# Editing a minibinder against ComGG

The target was ComG operon protein 7 (ComGG) from Aureibacillus halotolerans.

Target sequence: MSEERMIYLDQLLHYGAAYTVHLIQKEQTEEQRWPEESWKETMTFDEGTITSTIEPDASELLQVTIKAEGHHEEWARAHFSYDIELEKVIEWRAY

Starting binder: MIDIRATQRKIDNAKNADELIKVALDFVKEARKEYPDNEDIMDSADDLEKLAKELKEKPKDDEVRWQVKMKVILVAMFILIARQKESQ

Predicted structure:
């Protein structure tokens, strides 16, 4: 395992987070609805796979988990909350 | 051709709002020039430009600064996707 692959996984996590926030904001604007069940999106790149899971927690919070899976069974994970009323990300953590 | 990794390093190393705004607006200009027909890139670049201008009006607003950084990452992701399609 090289440091370049660890950097790639971290970058994939950030791509997933940015895309997921984009999807949440688009859904809020266009459909004015939020998932009442978990919602999962998967994106595949040459470098690996990003899976985003969005789970409602309270009436105004969405819990988001981003999983980046690279080659050779390597993976990384990040979690954040999205506040629907404030329209902002809170509590980013990466594992 | 746009150097996405150099752009990301500049965003990470930006010391103040003025530096972040310059990097963001330069990136918008480059993205528009290289991918003028890509709707995802052009739309996200427009959003990034609006956020950079908002940061200029509110340079100490940490939320706007975070939004600029996130939008740069989104534009970069769309560029990477476009490049993958071109190589296939």
């Amino acid at each position: 395992m090289s440091e370049e692959r660890m950097i790639y996984l971290d970058q994939l996590l950030h791509y997933g987070a940015a895309y997921t926030v984009h999807l949440i904001q688009k859904e809020q604007t266009e459909e004015q609805r939020w998932p009442e069940e978990s919602w999962k999106e998967t994106m595949t790149f040459d470098e690996g796979t990003i899976t985003s899971t969005i789970e409602p927690d309270a009436s105004e919070l969405l819990q988001v988990t981003i999983k980046a899976e690279g080659h050779h069974e390597e993976w990384a994970r990040a979690h954040f909350s999205y506040d629907i009323e404030l329209e902002k990300v809170i509590e980013w953590r990466a594992y | 051709m746009i150097d996405i990794r150099a752009t990301q390093r500049k965003i990470d190393n930006a010391k103040n709002a003025d530096e972040l705004i310059k990097v963001a607006l330069d990136f918008v200009k480059e993205a528009r020039k290289e991918y003028p027909d890509n709707e995802d890139i052009m739309d996200s670049a427009d959003d990034l430009e609006k956020l950079a201008k908002e940061l200029k009006e509110k340079p100490k607003d940490d939320e706007v600064r975070w939004q600029v950084k996130m939008k740069v990452i989104l534009v970069a992701m769309f560029i990477l996707i476009a490049r993958q399609k071109e190589s296939q």

Every structure and binding effect described here was computed, with none measured in a laboratory.

## Methionine 77 to glutamine, leucine 80 to isoleucine, glutamine 84 to valine

We began with three edits in the binder's fourth helix. Met77 lay against the target's Tyr15, Tyr19, Met43 and Phe45, and Leu80 against Tyr15. Gln84 touched Phe45 and Asp46, hydrogen-bonding to the latter's backbone.

The candidate was a far poorer predicted binder, with no reliable placement on the target. A polar amide among greasy side chains may have been costly, though any of the edits could have contributed. The starting design remained the current lead.

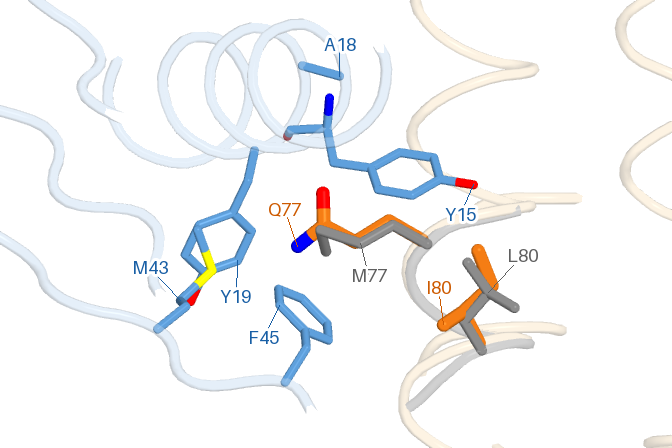
Methionine 77 to glutamine and leucine 80 to isoleucine, overlaid on the earlier pose near Tyr15 and Phe45, with old side chains gray, new ones orange and target residues blue. These views use one predicted model apiece and draw its polar contacts as dashes; a bond that most other predictions lack is treated as absent in the text.

## Glutamate 63 to lysine

The binder's Glu63 rested against the target's Lys88. Reversing its charge left predicted binding essentially unchanged. The lysine hydrogen-bonded to the backbone of the target's Leu86, perhaps just trading one peripheral contact for another, and the edit was not kept.

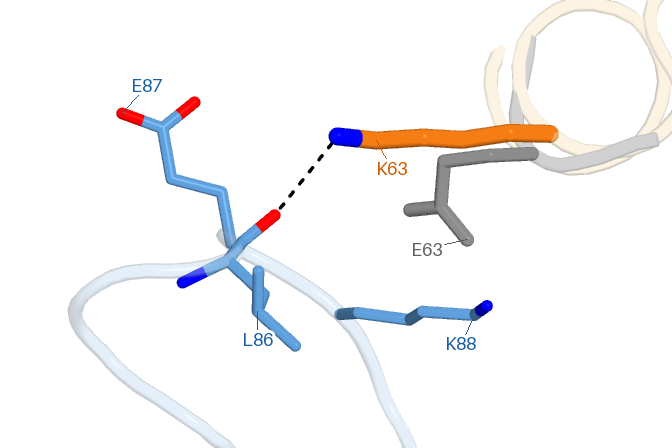
Glutamate 63 to lysine, beside the target's Leu86, Glu87 and Lys88.

## Glutamine 8 to glycine, alanine 76 to serine, glutamine 84 to lysine

Here the binder's Gln8 grazed the target's Gln11, Ala76 grazed Tyr15, and Gln84 met Phe45 and Asp46.

Together, these edits were predicted to stabilize the complex greatly, and the candidate became the current lead. Ser76 settled against the target's Tyr15, while Lys84 lay along Thr44 and Phe45 and hydrogen-bonded to Thr44's backbone. The binder's Met77 also reached Ile50, and Phe78 reached His22, although contacts with Ala17 and Tyr19 were lost elsewhere. The helix may have found a better seat, but no single edit could take the credit.

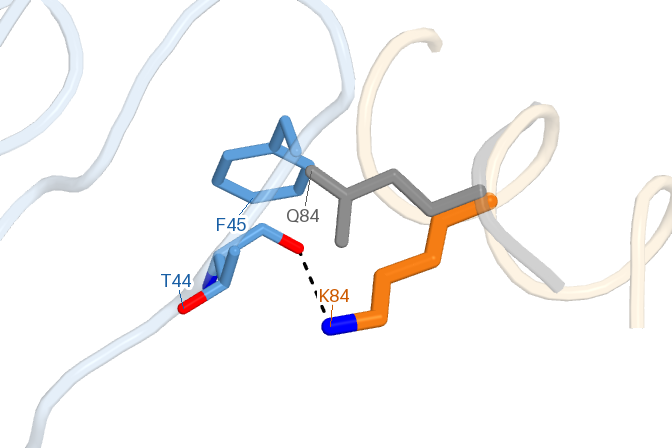
Glutamine 84 to lysine near the target's Thr44 and Phe45, with the old binder overlaid on the new pose.

## Leucine 55 to tyrosine

Leu55, in the binder's third helix, had no lasting contact with the target. Yet this edit was predicted to destabilize the complex severely. The tyrosine made no lasting contact either, so the interface offered little explanation; perhaps the bulky ring disturbed the binder's own fold.

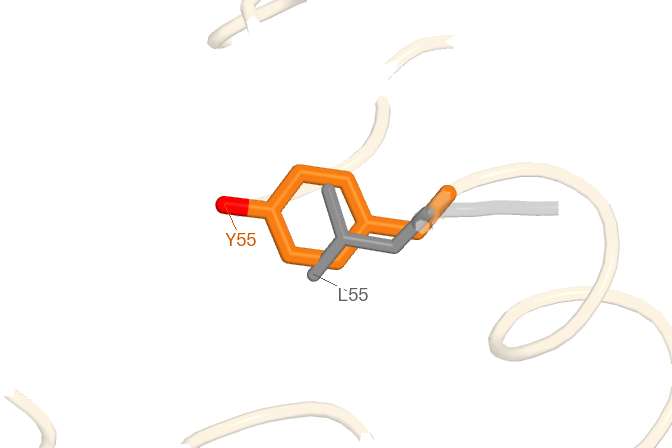
Leucine 55 to tyrosine, with no target residue close enough to draw.

## Arginine 5 to lysine, leucine 80 to lysine, isoleucine 81 to glutamate

The binder's Arg5 touched the target's Tyr8 and hydrogen-bonded through its backbone to Gln11. Leu80 covered Tyr15, Phe45 and Glu47, and Ile81 covered Tyr19 and Phe45.

The result was a much poorer predicted binder that could not be positioned with confidence. Charged groups give up favorable hydration when pressed against aromatic rings, which may explain the loss.

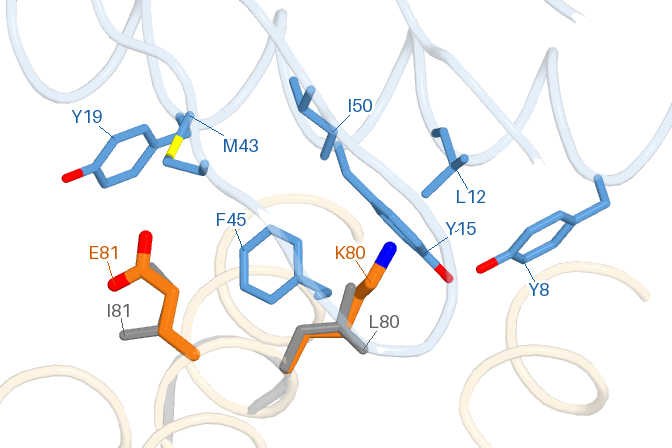
Leucine 80 to lysine and isoleucine 81 to glutamate, overlaid on the earlier pose near the target's Tyr15, Tyr19 and Phe45.

## Isoleucine 73 to arginine, methionine 77 to leucine, phenylalanine 78 to histidine

The binder's Ile73 sat against the target's His14, Tyr15 and Ala18. Met77 occupied the hydrophobic cluster that included Ile50, and Phe78 met Tyr19 and His22.

Predicted binding hardly moved, and the current lead stayed. Arg73 lost Ala18, Leu77 lost Ile50, and His78 made no lasting contact. The binder's Lys84, meanwhile, left the target's Thr44 for a salt bridge with Asp46, and Met70 and Leu74 regained Ala17 and Tyr19. Gains and losses may have balanced.

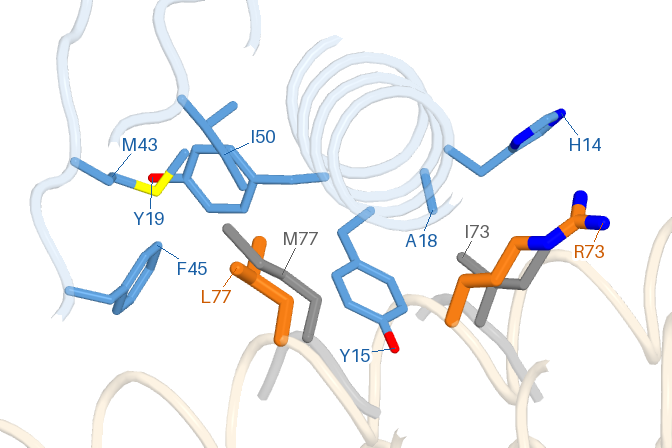
Methionine 77 to leucine and isoleucine 73 to arginine, near the target's His14, Tyr15, Tyr19 and Phe45.

## Phenylalanine 78 to tyrosine

This edit added just a hydroxyl to the binder ring that touched the target's Tyr19 and His22. It made for a far poorer predicted binder, without a dependable pose. Since the smaller, polar histidine had been tolerated alongside other edits, the trouble may have been tyrosine's extra length more than its polarity.

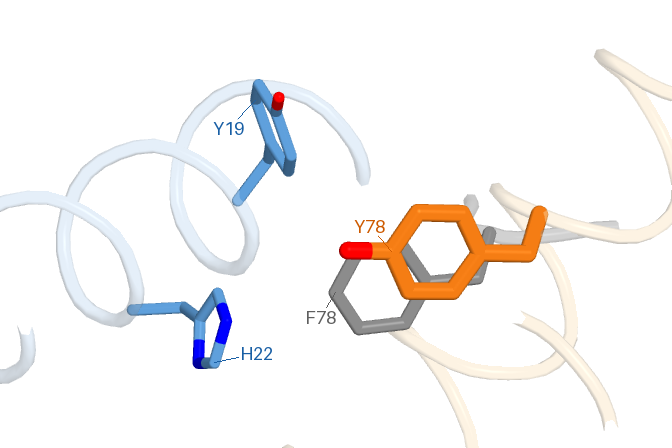
Phenylalanine 78 to tyrosine, beside the target's Tyr19 and His22.

## Leucine 74 to phenylalanine, leucine 80 to glutamate, lysine 84 to glutamate

The binder's Leu74 contacted the target's Ala18 and His22. Leu80 lay on Tyr15, Phe45 and Glu47, and Lys84 on Thr44 and Phe45.

This combination was predicted to destabilize the complex badly, and no convincing arrangement emerged. Two new acids near the target's Asp46 and Glu47 could have been repelled, and the added ring may have been crowded.

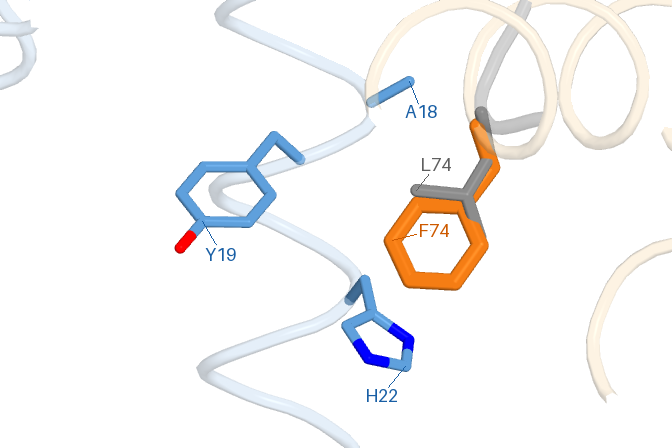
Leucine 74 to phenylalanine, overlaid on the earlier pose near the target's Ala18, Tyr19 and His22.

## Isoleucine 4 to leucine, tryptophan 66 to arginine

The binder's Ile4 only brushed the target's Tyr15, and Trp66 had no persistent partner on the target.

The candidate was a better predicted binder and took over as the current lead. Leu4 brushed the target's Gln11 as well as Tyr15, while Arg66 remained out of steady contact. Such small differences did not explain the gain, though both new residues generally suit helices well.

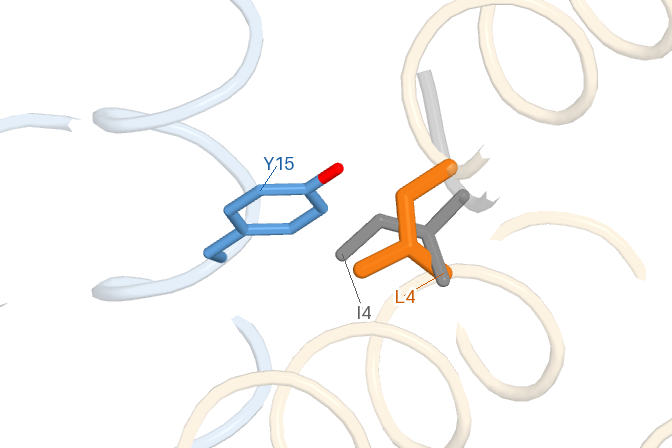
Isoleucine 4 to leucine, beside the target's Tyr15.

## Methionine 77 to isoleucine

The binder's Met77 touched the target's Tyr15, Tyr19, Met43, Phe45 and Ile50. Isoleucine in its place was predicted to destabilize the complex sharply. It kept the aromatic partners but missed Met43 and Ile50, and the binder's Leu80 lost Glu47. Leucine had still reached Met43, so a side chain that branches close to the backbone probably could not extend deeply enough.

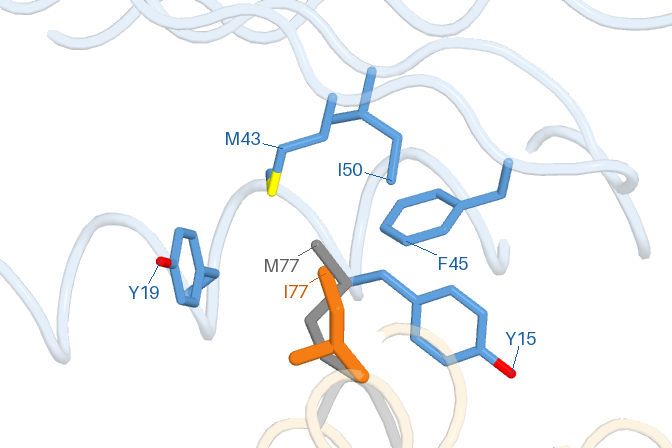
Methionine 77 to isoleucine, among the target's Tyr15, Tyr19, Met43, Phe45 and Ile50.

## Leucine 4 to glycine, leucine 80 to phenylalanine

The binder's Leu4 lightly touched the target's Gln11 and Tyr15, while Leu80 rested on Tyr15, Phe45 and Glu47.

We got a much poorer predicted binder, whose placement was uncertain. Glycine may have loosened the first helix, or the larger ring may have fitted awkwardly; this candidate could not separate the two.

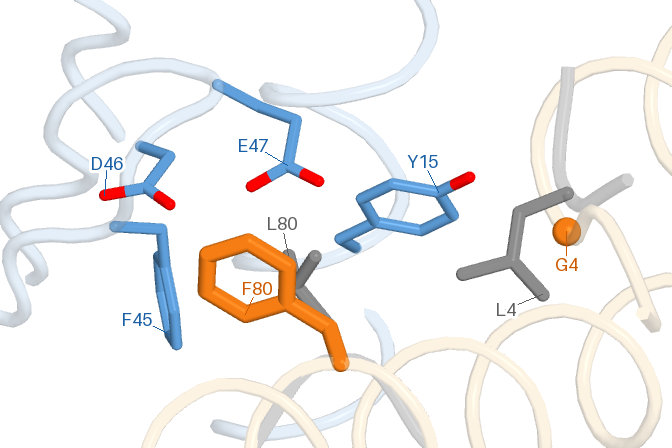
Leucine 80 to phenylalanine and leucine 4 to glycine, overlaid on the earlier pose near the target's Tyr15, Phe45 and Glu47.

## Isoleucine 73 to alanine

The binder's Ile73 leaned on the target's His14, Tyr15 and Ala18. Trimming it was predicted to stabilize the complex, giving us a new current lead. Alanine kept His14 and Tyr15 and gave up Ala18. A small, helix-favoring residue may have let the two helices meet more comfortably, even with less contact.

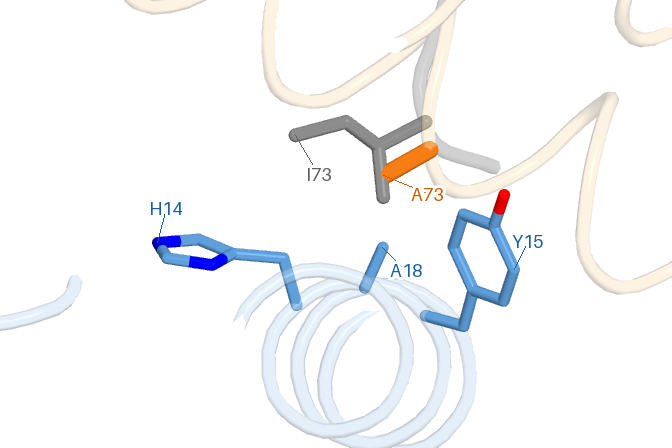
Isoleucine 73 to alanine, facing the target's His14, Tyr15 and Ala18.

## Glutamate 63 to leucine, alanine 73 to lysine, lysine 84 to glutamate

The binder's Glu63 now just grazed the target's Lys88. Ala73 faced His14 and Tyr15, and Lys84 held its hydrogen bond to Thr44.

This was a far poorer predicted binder, lacking a trustworthy pose. Arginine had been accommodated at 73, so a long positive side chain there was not clearly to blame. Glu84 was suspect, since it could not donate lysine's side-chain hydrogen bond.

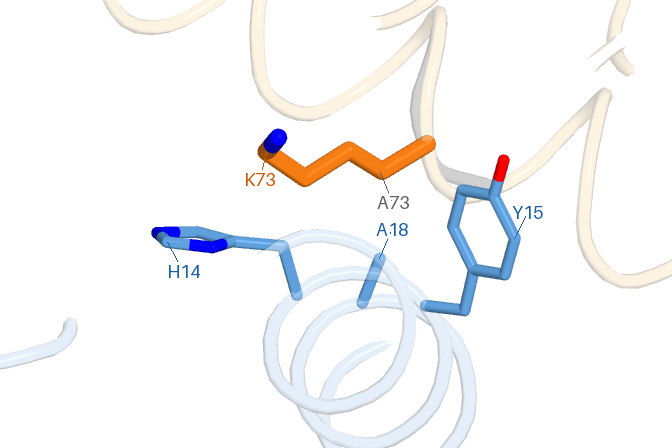
Alanine 73 to lysine, overlaid on the earlier pose near the target's His14, Tyr15 and Ala18.

## Glycine 8 to asparagine, leucine 74 to isoleucine, lysine 84 to leucine

The binder's Gly8 skimmed the target's Gln11, Leu74 touched Ala18, Tyr19 and His22, and Lys84 lay along Thr44 and Phase-adjacent Phe45.

The edits were predicted to destabilize the complex heavily, leaving its geometry unresolved. Losing the hydrogen-bond donor at 84 and changing the branching at 74 could both have mattered.

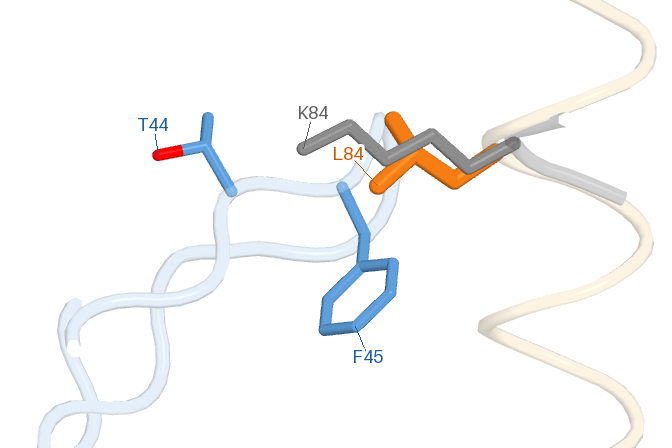
Lysine 84 to leucine, overlaid on the earlier pose near the target's Thr44 and Phe45.

## Arginine 9 to lysine, aspartate 12 to threonine, leucine 80 to valine

The binder's Arg9 formed a salt bridge with the target's Glu4, Asp12 grazed Ile7, and Leu80 spanned Tyr15, Phe45 and Glu47.

The candidate was a poorer predicted binder. Lys9 preserved the salt bridge and Thr12 settled on Ile7, but Val80 kept only Phe45. The binder's Met77 also lost Ile50, and Ile81 lost Phe45, suggesting that valine was too short to keep this region snug.

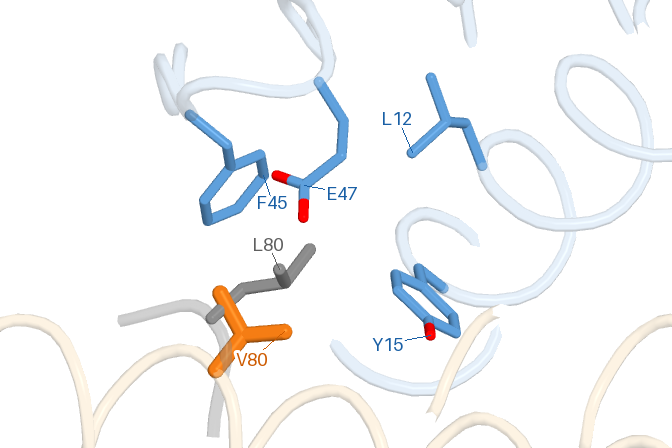
Leucine 80 to valine, near the target's Leu12, Tyr15, Phe45 and Glu47.

## Arginine 5 to lysine, leucine 80 to phenylalanine

The binder's Arg5 engaged the target's Tyr8 and Gln11, and Leu80 again covered Tyr15, Phe45 and Glu47.

This pair was predicted to destabilize the complex. Lys5 retained arginine's partners, and Phe80 even added the target's Leu12, so the contacts did not account for the decline. The pose did survive, hinting that Gly4 had contributed to the earlier, larger loss with Phe80.

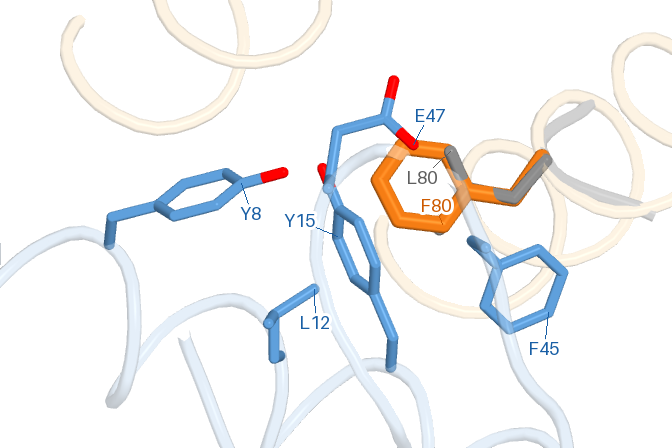
Leucine 80 to phenylalanine, near the target's Tyr8, Leu12, Tyr15 and Phe45.

## Leucine 74 to glutamate, methionine 77 to glutamine, phenylalanine 78 to leucine

All three of these binder residues touched the target's Tyr19. Leu74 and Phe78 also met His22, and Met77 reached through to Met43 and Ile50.

A far poorer predicted binder resulted, with no credible docked arrangement. Placing an acid and an amide in this largely hydrophobic patch was the likeliest cause.

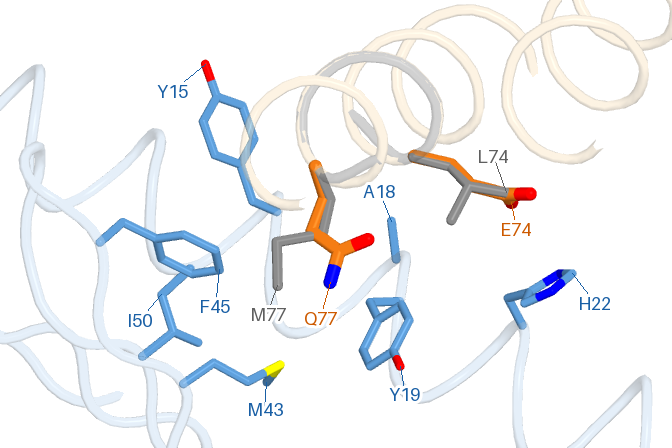
Methionine 77 to glutamine and leucine 74 to glutamate, overlaid on the earlier pose near the target's Tyr15, Tyr19, His22 and Phe45.

## Arginine 5 to asparagine, alanine 73 to isoleucine

The binder's Arg5 lay on the target's Tyr8, with its backbone bonded to Gln11, and Ala73 touched His14 and Tyr15.

These edits were predicted to destabilize the complex markedly. Asn5 merely brushed Gln11, and while Ile73 recovered Ala18, the binder's Leu74 lost Tyr19. Undoing the helpful alanine probably compounded the loss of the first helix's contacts.

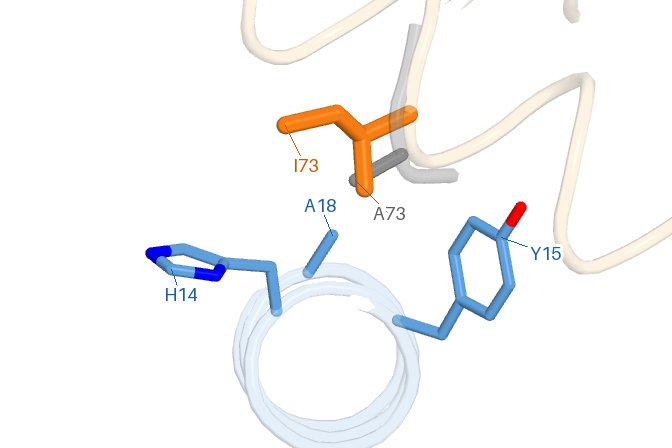
Alanine 73 to isoleucine, facing the target's His14, Tyr15 and Ala18.

## The final design

The best design combined Leu4, Gly8, Arg66, Ala73, Ser76 and Lys84. It was a far better predicted binder than the start, with a confidently modelled interface.

Final binder: MIDLRATGRKIDNAKNADELIKVALDFVKEARKEYPDNEDIMDSADDLEKLAKELKEKPKDDEVRRQVKMKVALVSMFILIARKKESQ

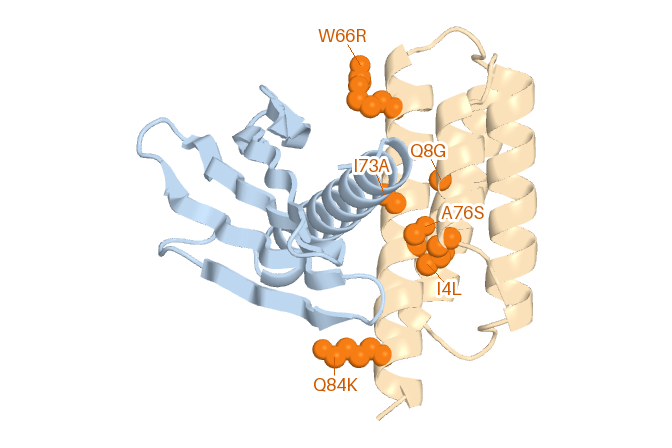
The final complex, with the target pale blue, the binder pale orange and side chains that differ from the start as orange spheres.

## What this target wants

The predictions favored a hydrophobic helix face laid across the target's Tyr15, Tyr19 and Phe45. At its center, binder position 77 did best with a long, flexible methionine reaching Met43 and Ile50. Around it, the favored set was Met70, Leu74, Phe78, Leu80 and Ile81, with small residues at 73 and 76 beside the target's Tyr15.

At the edges, they favored binder Lys84 donating a hydrogen bond to the target's Thr44, a long Arg5 against Tyr8, and a positive residue at 9 facing Glu4, although none of these was tested alone.

They disfavored isoleucine at binder position 77, tyrosine at 78 and, away from the interface, tyrosine at 55. Combinations that put charges at 74, 80 or 81, glutamine at 77 or an acid at 84 also fared poorly. Throughout, fit appeared to matter more than added contact.